A phenylalanine on a loop, with a lysine and an arginine close by in sequence, was the most distinctive feature of this site. It belonged to the target, a bacterial protein annotated as containing an ATP-dependent DNA helicase RecG C-terminal domain, and the binder was an antibody Fv. Every structure and binding effect described here came from a computer model's assessment of the interface, and none was measured.

The target sequence: MIKTIYQDKYNPNKTWEVTSMSHGFYLKQFICNKQFGRGLRTTREYIKSIGILDMKIITRWEEPER

The starting design: VH: QVQLVQSGAEVKKPGASVKVSCRASGYTITKYLIHWVRQAPGQGLEWMGWSLQELNYKNYTQKFQGRVTLTTDTSINTAYMELSRLRPDDTAVYYCARQGWDPDDDDAMDPWGQGTLVTVSS VL: QSVLTQPPSASGSPGQSVTISCTGTSNGLGQHVEVSWYQHHPGKAPKLMIYEDSKRASGVPDRFSGSKSGNTASLTVSGLQAEDEADYYCNSQLFDLQWVFGGGTKLTVL

Structure prediction before any mutation:
């Protein structure tokens, strides 16, 4: 699975974590480096539709799936 | 018991401002979202915005940006919503509501305040 | 207009079941991850009935149930009673930490 942290385009205190897995996508949002709410199981289409994929990438890495 | 108690009904003229209070008991208001939701006569519920004092964070619909101010007085466990440049179509019942934001305390809006009627007329 | 679409009204007789739908727009797939339902009697505060699509809030009778399939959430009220006559709203979180209510459904008990 691939994890990518995006810097929110409008809010400097907000970041997005997108996890790409073989069975779908998982989205988390962070405010002041604290996770806001539960992660959301979602689709690439939704993530693209809200503009996250166009945001600045802070970091990206790969973890094994189990 | 967790409870939200709002200030009483208000009558305002167009162009004025109104400040509605929402006092929390049974929990610390700074730890949870406070949503503001209104209902105009004959209309549905309309979400206006929220504040979270712990993170000093606020959010509003585009419709209310520039007219709504959300503040919190932690010494009396009370949140406030101020709506400025009032128009007759701002006549509504205004509600506050609590919501958790921690990953382990992720719920919906519960409880709600009893509502505050704001009437805007000449 | 509302991003969440509900029928404006629904009705049933005592003891029957009624289902209220809540449909998101085609571009709002994440808008349907989790839906909550609120009951609103005129003159009272709204009351949380269902959260996380199907979980009943504390004190809500089991004749209220929620479900979601694809882009549509549903609230079902079985064993309909006169006190169930109210407005019902679906609610979901949008991107950018905003919330939206459906237009509401007036449930009439005949």
């Amino acid at each position: 699975m691939i994890k990518t942290i995006y810097q929110d385009k409008y809010n400097p205190n907000k970041t997005w974590e997108v996890t790409s897995m073989s069975h779908g996508f998982y989205l988390k949002q962070f405010i002041c480096n604290k996770q806001f709410g539960r992660g959301l199981r979602t689709t690439r289409e939704y993530i693209k539709s809200i503009g996250i994929l166009d945001m600045k990438i802070i970091t990206r890495w790969e973890e094994p799936e189990r | 018991q967790v409870q939200l108690v709002q200030s009483g009904a208000e009558v305002k003229k167009p162009g004025a401002s109104v400040k509605v209070s929402c006092r929390a008991s049974g929990y610390t208001i700074t730890k949870y979202l406070i949503h503001w939701v209104r209902q105009a006569p004959g209309q549905g519920l309309e979400w206006m915005g929220w504040s979270l004092q712990e993170l000093n964070y606020k959010n509003y619909t585009q419709k209310f940006q520039g007219r709504v101010t959300l503040t919190t007085d932690t010494s009396i466990n009370t949140a406030y919503m101020e709506l400025s440049r009032l128009r007759p179509d701002d006549t509504a019942v205004y509600y506050c509501a609590r919501q958790g934001w921690d990953p382990d305390d992720d719920d919906a809006m519960d409880p709600w305040g009893q509502g505050t009627l704001v009437t805007v007329s000449s | 207009q509302s991003v969440l679409t509900q029928p404006p009204s629904a009705s049933g007789s005592p003891g029957q079941s009624v289902t209220i739908s809540c449909t998101g727009t085609s571009n709002g797939l994440g808008q349907h991850v989790e839906v909550s339902w609120y009951q609103h009697h005129p003159g009272k505060a709204p009351k949380l009935m269902i959260y996380e699509d199907s979980k009943r809030a504390s004190g809500v009778p089991d004749r209220f149930s929620g479900s979601k399939s694809g882009n549509t959430a549903s609230l079902t009220v079985s064993g309909l009673q006169a006190e169930d006559e109210a407005d019902y709203y679906c609610n979901s979180q949008l991107f950018d930490l905003q919330w939206v209510f459906g237009g509401g459904t007036k449930l009439t008990v005949l």

Binder residues carry H: or L: for the heavy or light chain, while target residues have no prefix. Numbering runs sequentially along each chain. Each step mutated the best design so far, called the parent.

At the start, that phenylalanine, F36, was surrounded by H:L33, H:W50, H:W101 and L:L97. Acidic binder residues paired with K14, K34 and R38, while other side chains rested on I31, L40 and I50.

Step 1 made H:W50F/H:W101A/L:L94N, and predicted affinity fell. Both tryptophans had packed against F36. The smaller H:F50 lost steady contact, and H:A101 kept the backbone hydrogen bond to G37 but gave up packing on K34 and F36. L:N94 only grazed Y46. Although H:L52 moved against F36 and H:D102 paired with K34, H:D106 let go of R38. Losing the broad aromatic surfaces was a plausible cost.

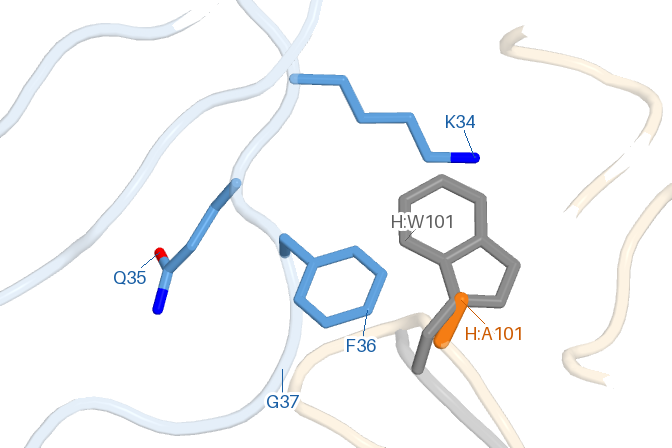
H:W101A beside K34, Q35, F36 and G37, with the old side chain in gray, the new one in orange and target residues in blue. Only one of the repeated predictions is pictured each time, with dashes for its possible hydrogen bonds; the discussion ignores those that don't recur across predictions.

Step 2, H:L55H/H:D106R/L:F95Y, was predicted to bind far more weakly than the parent. H:L55 had packed on I31, L:F95 on I50, and H:D106 had formed a salt bridge with R38. The variant could not be placed reliably, so any explanation was a guess, but it put a positive charge opposite an arginine and made two greasy contacts more polar.

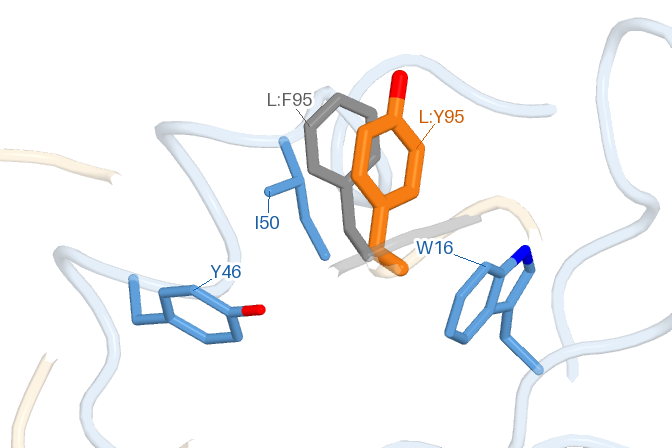
L:F95Y with target residues W16, Y46 and I50.

In step 3, H:L33S/H:L55F/H:W101S strongly disfavored binding in the model. No dependable complex emerged. Serines replaced two of the hydrophobic side chains around F36, which probably left its ring poorly covered, while the leucine against I31 became bulkier.

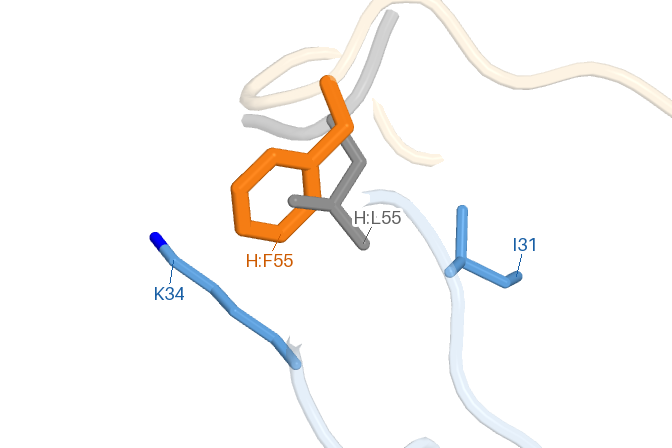
H:L55F near I31 and K34, with the variant laid onto the earlier design's pose.

Step 4's H:Y57K/L:D96S/L:L97F was computed to be very unfavorable for binding. In the parent, H:Y57 hydrogen-bonded to N11 and packed on I31, L:D96 paired with K14 despite lying near the like-charged D8, and L:L97 lay against Q29 and F36. The variant's position was uncertain. Removing an acid and adding a lysine may have suited this basic surface poorly.

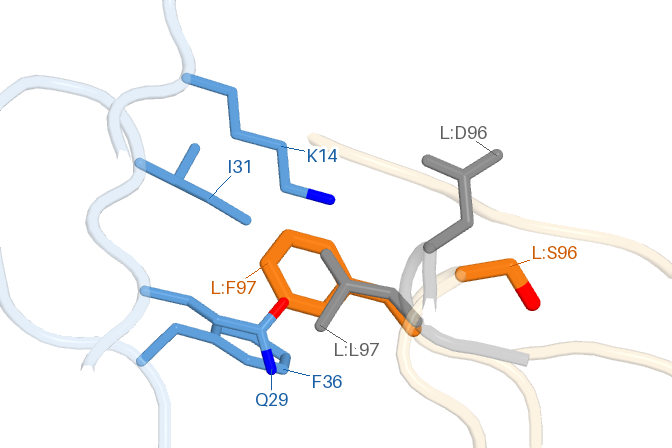
L:L97F and L:D96S with K14, Q29, I31 and F36.

Swapping in H:L52R/H:Y57L/H:P103T at step 5 left a much weaker predicted binder. Again the model settled on no convincing arrangement. The mutations put a charge at the edge of F36, removed the tyrosine that bonded to N11, and replaced the rigid CDR-H3 proline resting on Q35 and G37. Any of these could have mattered.

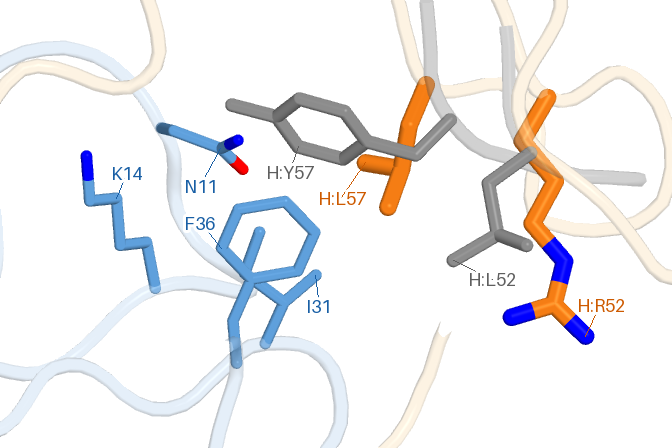
H:Y57L and H:L52R with N11, K14, I31 and F36.

In step 6, the modelled L:L97A variant bound less favorably than the parent. Alanine in this CDR-L3 position still reached F36 but no longer Q29, and H:D106 lost its hold on R38. The leucine's bulk apparently helped seat the binder. The starting design remained the parent.

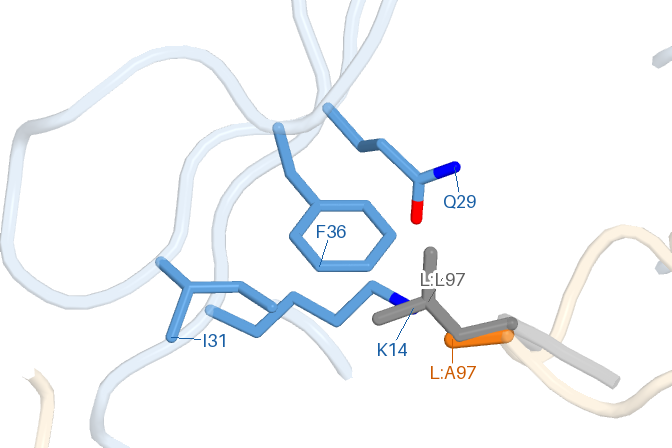
L:L97A with K14, Q29, I31 and F36.

After L:V33Y in step 7, predicted affinity improved. Valine at this CDR-L1 position had packed only on L40, whereas tyrosine also reached Y46 on a target helix. L:H32 gained packing on L40, and L:F95 gained a backbone hydrogen bond to Q29. The long aromatic side chain seemed to bridge a gap that valine could not, and this variant became the parent.

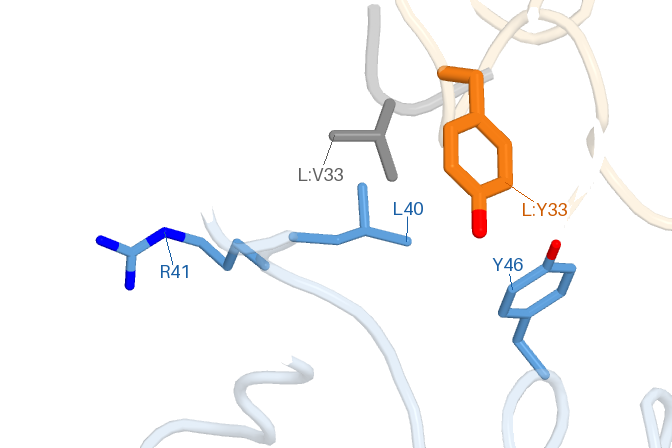
L:V33Y with L40, R41 and Y46.

Step 8, H:Y57N/H:P103E/L:Y33S, came out weaker than the new parent in the prediction. H:N57 stayed on I31 without the bond to N11, and H:E103 stayed on Q35 but left G37. L:S33 lost Y46 and only brushed L40. Each position gave something up, so the blame could not be narrowed.

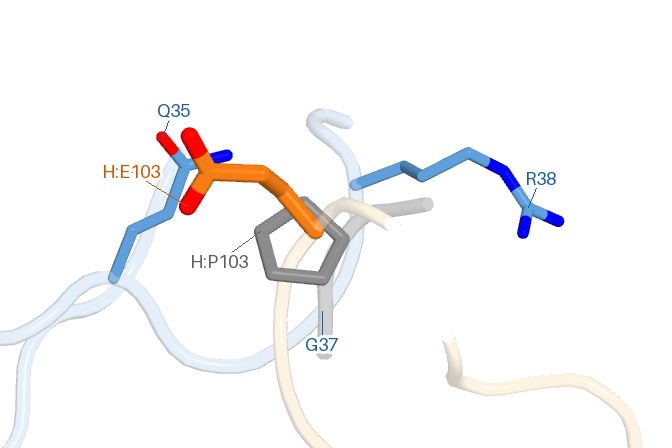
H:P103E with Q35, G37 and R38.

In step 9, L:H32Y alone disfavored modelled binding. The histidine had nestled against L40, T42 and Y46, with a hydrogen bond to T42. Tyrosine merely skimmed L40 and R41, and its neighbor L:Y33 lost its packing on Y46. The larger ring apparently did not fit the loop as it then stood.

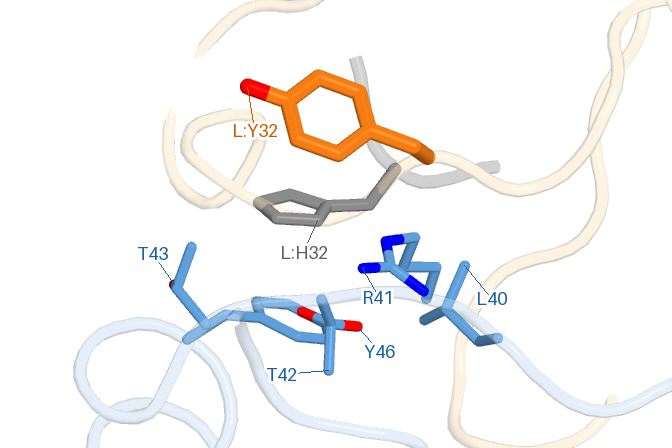
L:H32Y with L40, R41, T42, T43 and Y46.

Step 10 combined L:L29I/L:H32Y/L:E34D, which was predicted to be favorable for binding. This time L:Y32 packed on T42 and Y46. The shorter L:D34 kept the salt bridge to R38, and position L:29 made no steady contact before or after. Since the same tyrosine had hurt on its own, one or both companions may have adjusted CDR-L1 to accommodate it. All three were carried forward.

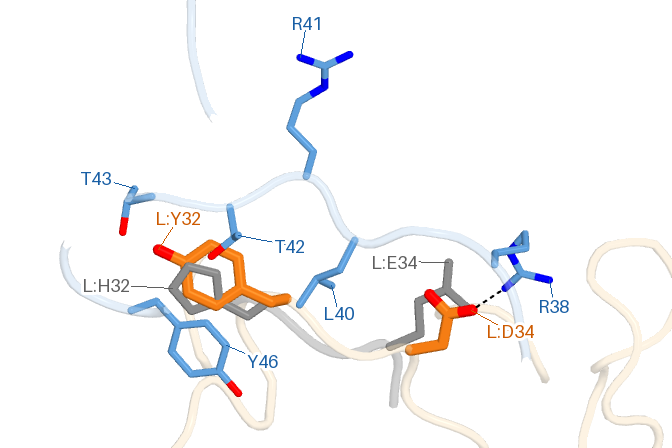
L:H32Y and L:E34D with R38, L40, R41, T42, T43 and Y46.

Introducing H:D106Q/L:Y32Q/L:D96Q in step 11 gave a far weaker binder, by the model's estimate. The contacts did not explain the drop. L:Q32 packed on L40 and Y46 and hydrogen-bonded to T42, and L:Q93 gained a bond to Q29. By then H:D106 had no steady contact and L:D96 only grazed K14, and their replacements behaved alike. Losing an aromatic ring, or negative charge near a basic site, may have contributed.

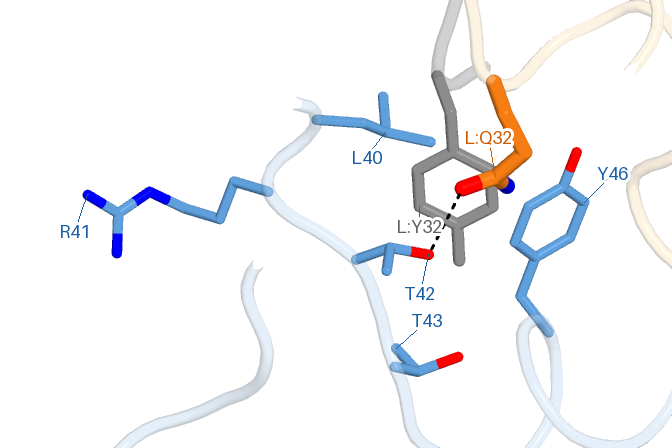
L:Y32Q with L40, R41, T42, T43 and Y46.

In step 12, the H:D102K/L:G30I/L:Q93R variant was predicted to bind more favorably than the parent. L:R93 hydrogen-bonded to Q29, which glutamine had only brushed, and L:Y32 gained a bond to T42. H:K102 lightly touched G37, and L:I30, like the glycine before it, made no steady contact. L:E52 lost packing on R38, as did L:L97 on Q29. The new hydrogen bonds offered a possible reason for the gain, though no mutation was isolated. This became the parent.

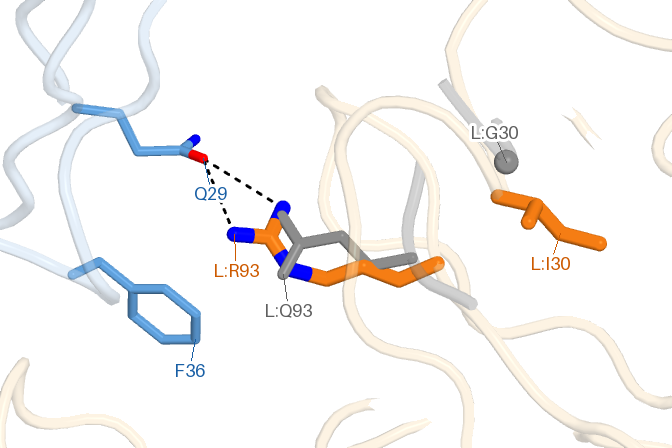
L:Q93R and L:G30I with Q29 and F36.

Predicted affinity dropped sharply after step 13's L:G28D/L:Y32H/L:Y33V. L:H32 still engaged T42 and Y46, but L:V33 lost the tyrosine's packing on L40 and the hydrogen bond it by then made to Y46. L:D28 lacked the glycine's faint touch on Y46. L:L97 gained packing on Q29 and I31, yet L:R93 and L:F95 both lost their bonds to Q29, suggesting that changes in CDR-L1 also unsettled CDR-L3.

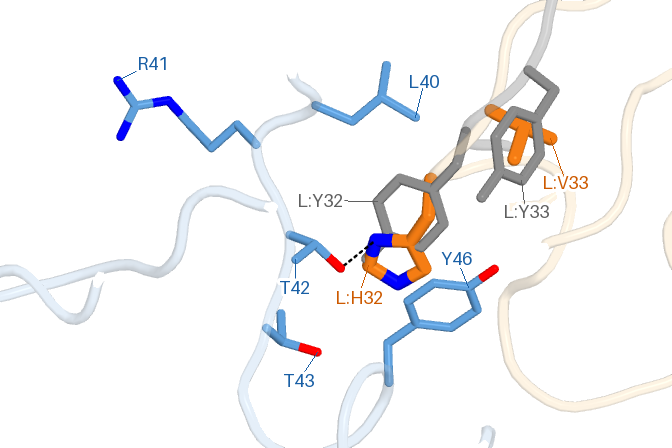
L:Y32H and L:Y33V with L40, R41, T42, T43 and Y46.

Against the parent, step 14's H:Y57H/L:Y33E/L:D34Y was computed to be weaker. H:H57 hydrogen-bonded to N11 and packed on N13 and I31. However, L:E33 kept L40 without the bond to Y46, and L:Y34 traded the R38 salt bridge for packing alone. The bonds from L:Y32 to T42 and L:R93 to Q29 also disappeared, as did packing of L:W99 on F36. These light-chain losses were the likelier cause.

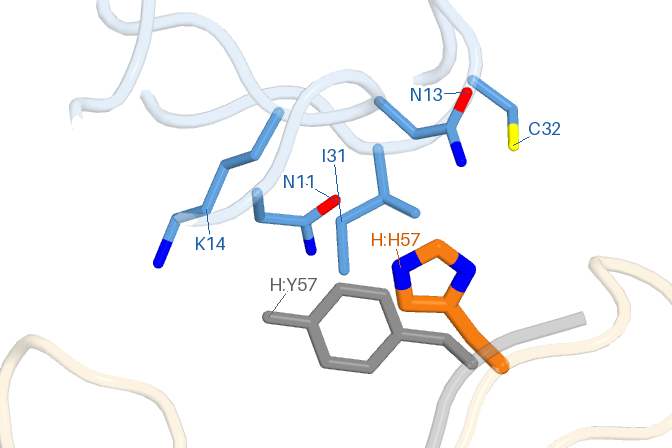
H:Y57H with N11, N13, K14, I31 and C32.

In step 15, H:Y57E/L:Y32F/L:F95I worked against predicted binding. H:E57 hydrogen-bonded to N11 and N13 while staying on I31, and L:I95 preserved both the packing on W16 and I50 and the backbone bond to Q29. L:F32 lay against T42, T43 and Y46, but left L40 and had no hydroxyl to bond with T42. That loss may have mattered, as may the smaller side chains at the other two positions.

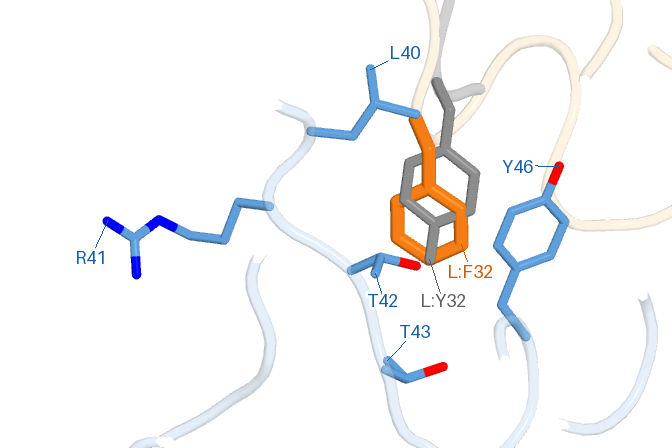
L:Y32F with L40, R41, T42, T43 and Y46.

The best design was therefore the one from step 12, carrying H:D102K/L:L29I/L:G30I/L:H32Y/L:V33Y/L:E34D/L:Q93R. It was predicted to bind far better than the start, with a confidently modelled interface.

Its sequence: VH: QVQLVQSGAEVKKPGASVKVSCRASGYTITKYLIHWVRQAPGQGLEWMGWSLQELNYKNYTQKFQGRVTLTTDTSINTAYMELSRLRPDDTAVYYCARQGWKPDDDDAMDPWGQGTLVTVSS VL: QSVLTQPPSASGSPGQSVTISCTGTSNGIIQYYDVSWYQHHPGKAPKLMIYEDSKRASGVPDRFSGSKSGNTASLTVSGLQAEDEADYYCNSRLFDLQWVFGGGTKLTVL

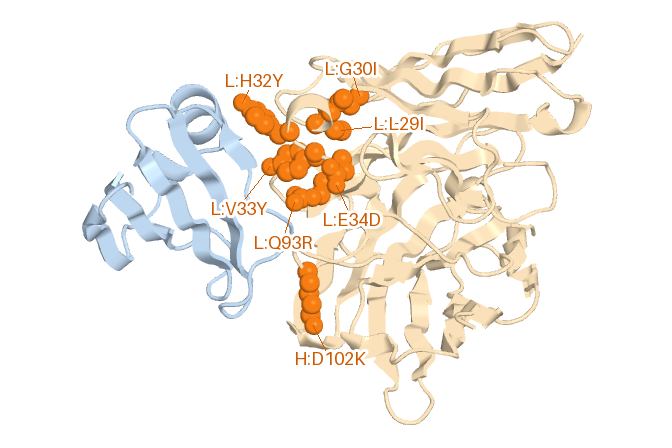
The final complex, with the target in pale blue, the binder in pale orange and side chains that differ from the start as orange spheres.

Overall, the predictions favored a hydrophobic cradle for F36, built from H:L33, H:W50, H:W101, L:L97 and L:W99. Around it, the best design placed H:L55 and H:Y57 on I31, H:P103 on Q35 and G37, and L:F95 on W16 and I50. It met R38 with acids at L:34 and L:52, and Q29 with the long hydrogen-bond donor L:R93. The clearest preference was for tyrosine at L:33, spanning L40 and Y46. A second tyrosine at L:32 could bond to T42, but was favored only in the company of L:L29I/L:E34D.

The predictions argued against shrinking the side chains around F36, putting small or acidic residues at L:33, and removing acids that faced R38. Most of those warnings came from combined mutations, with only L:L97A and L:H32Y tested alone among the setbacks. Extra hydrogen bonds did not guarantee better predicted binding, and a mutation in CDR-L1 was best judged together with its neighbors.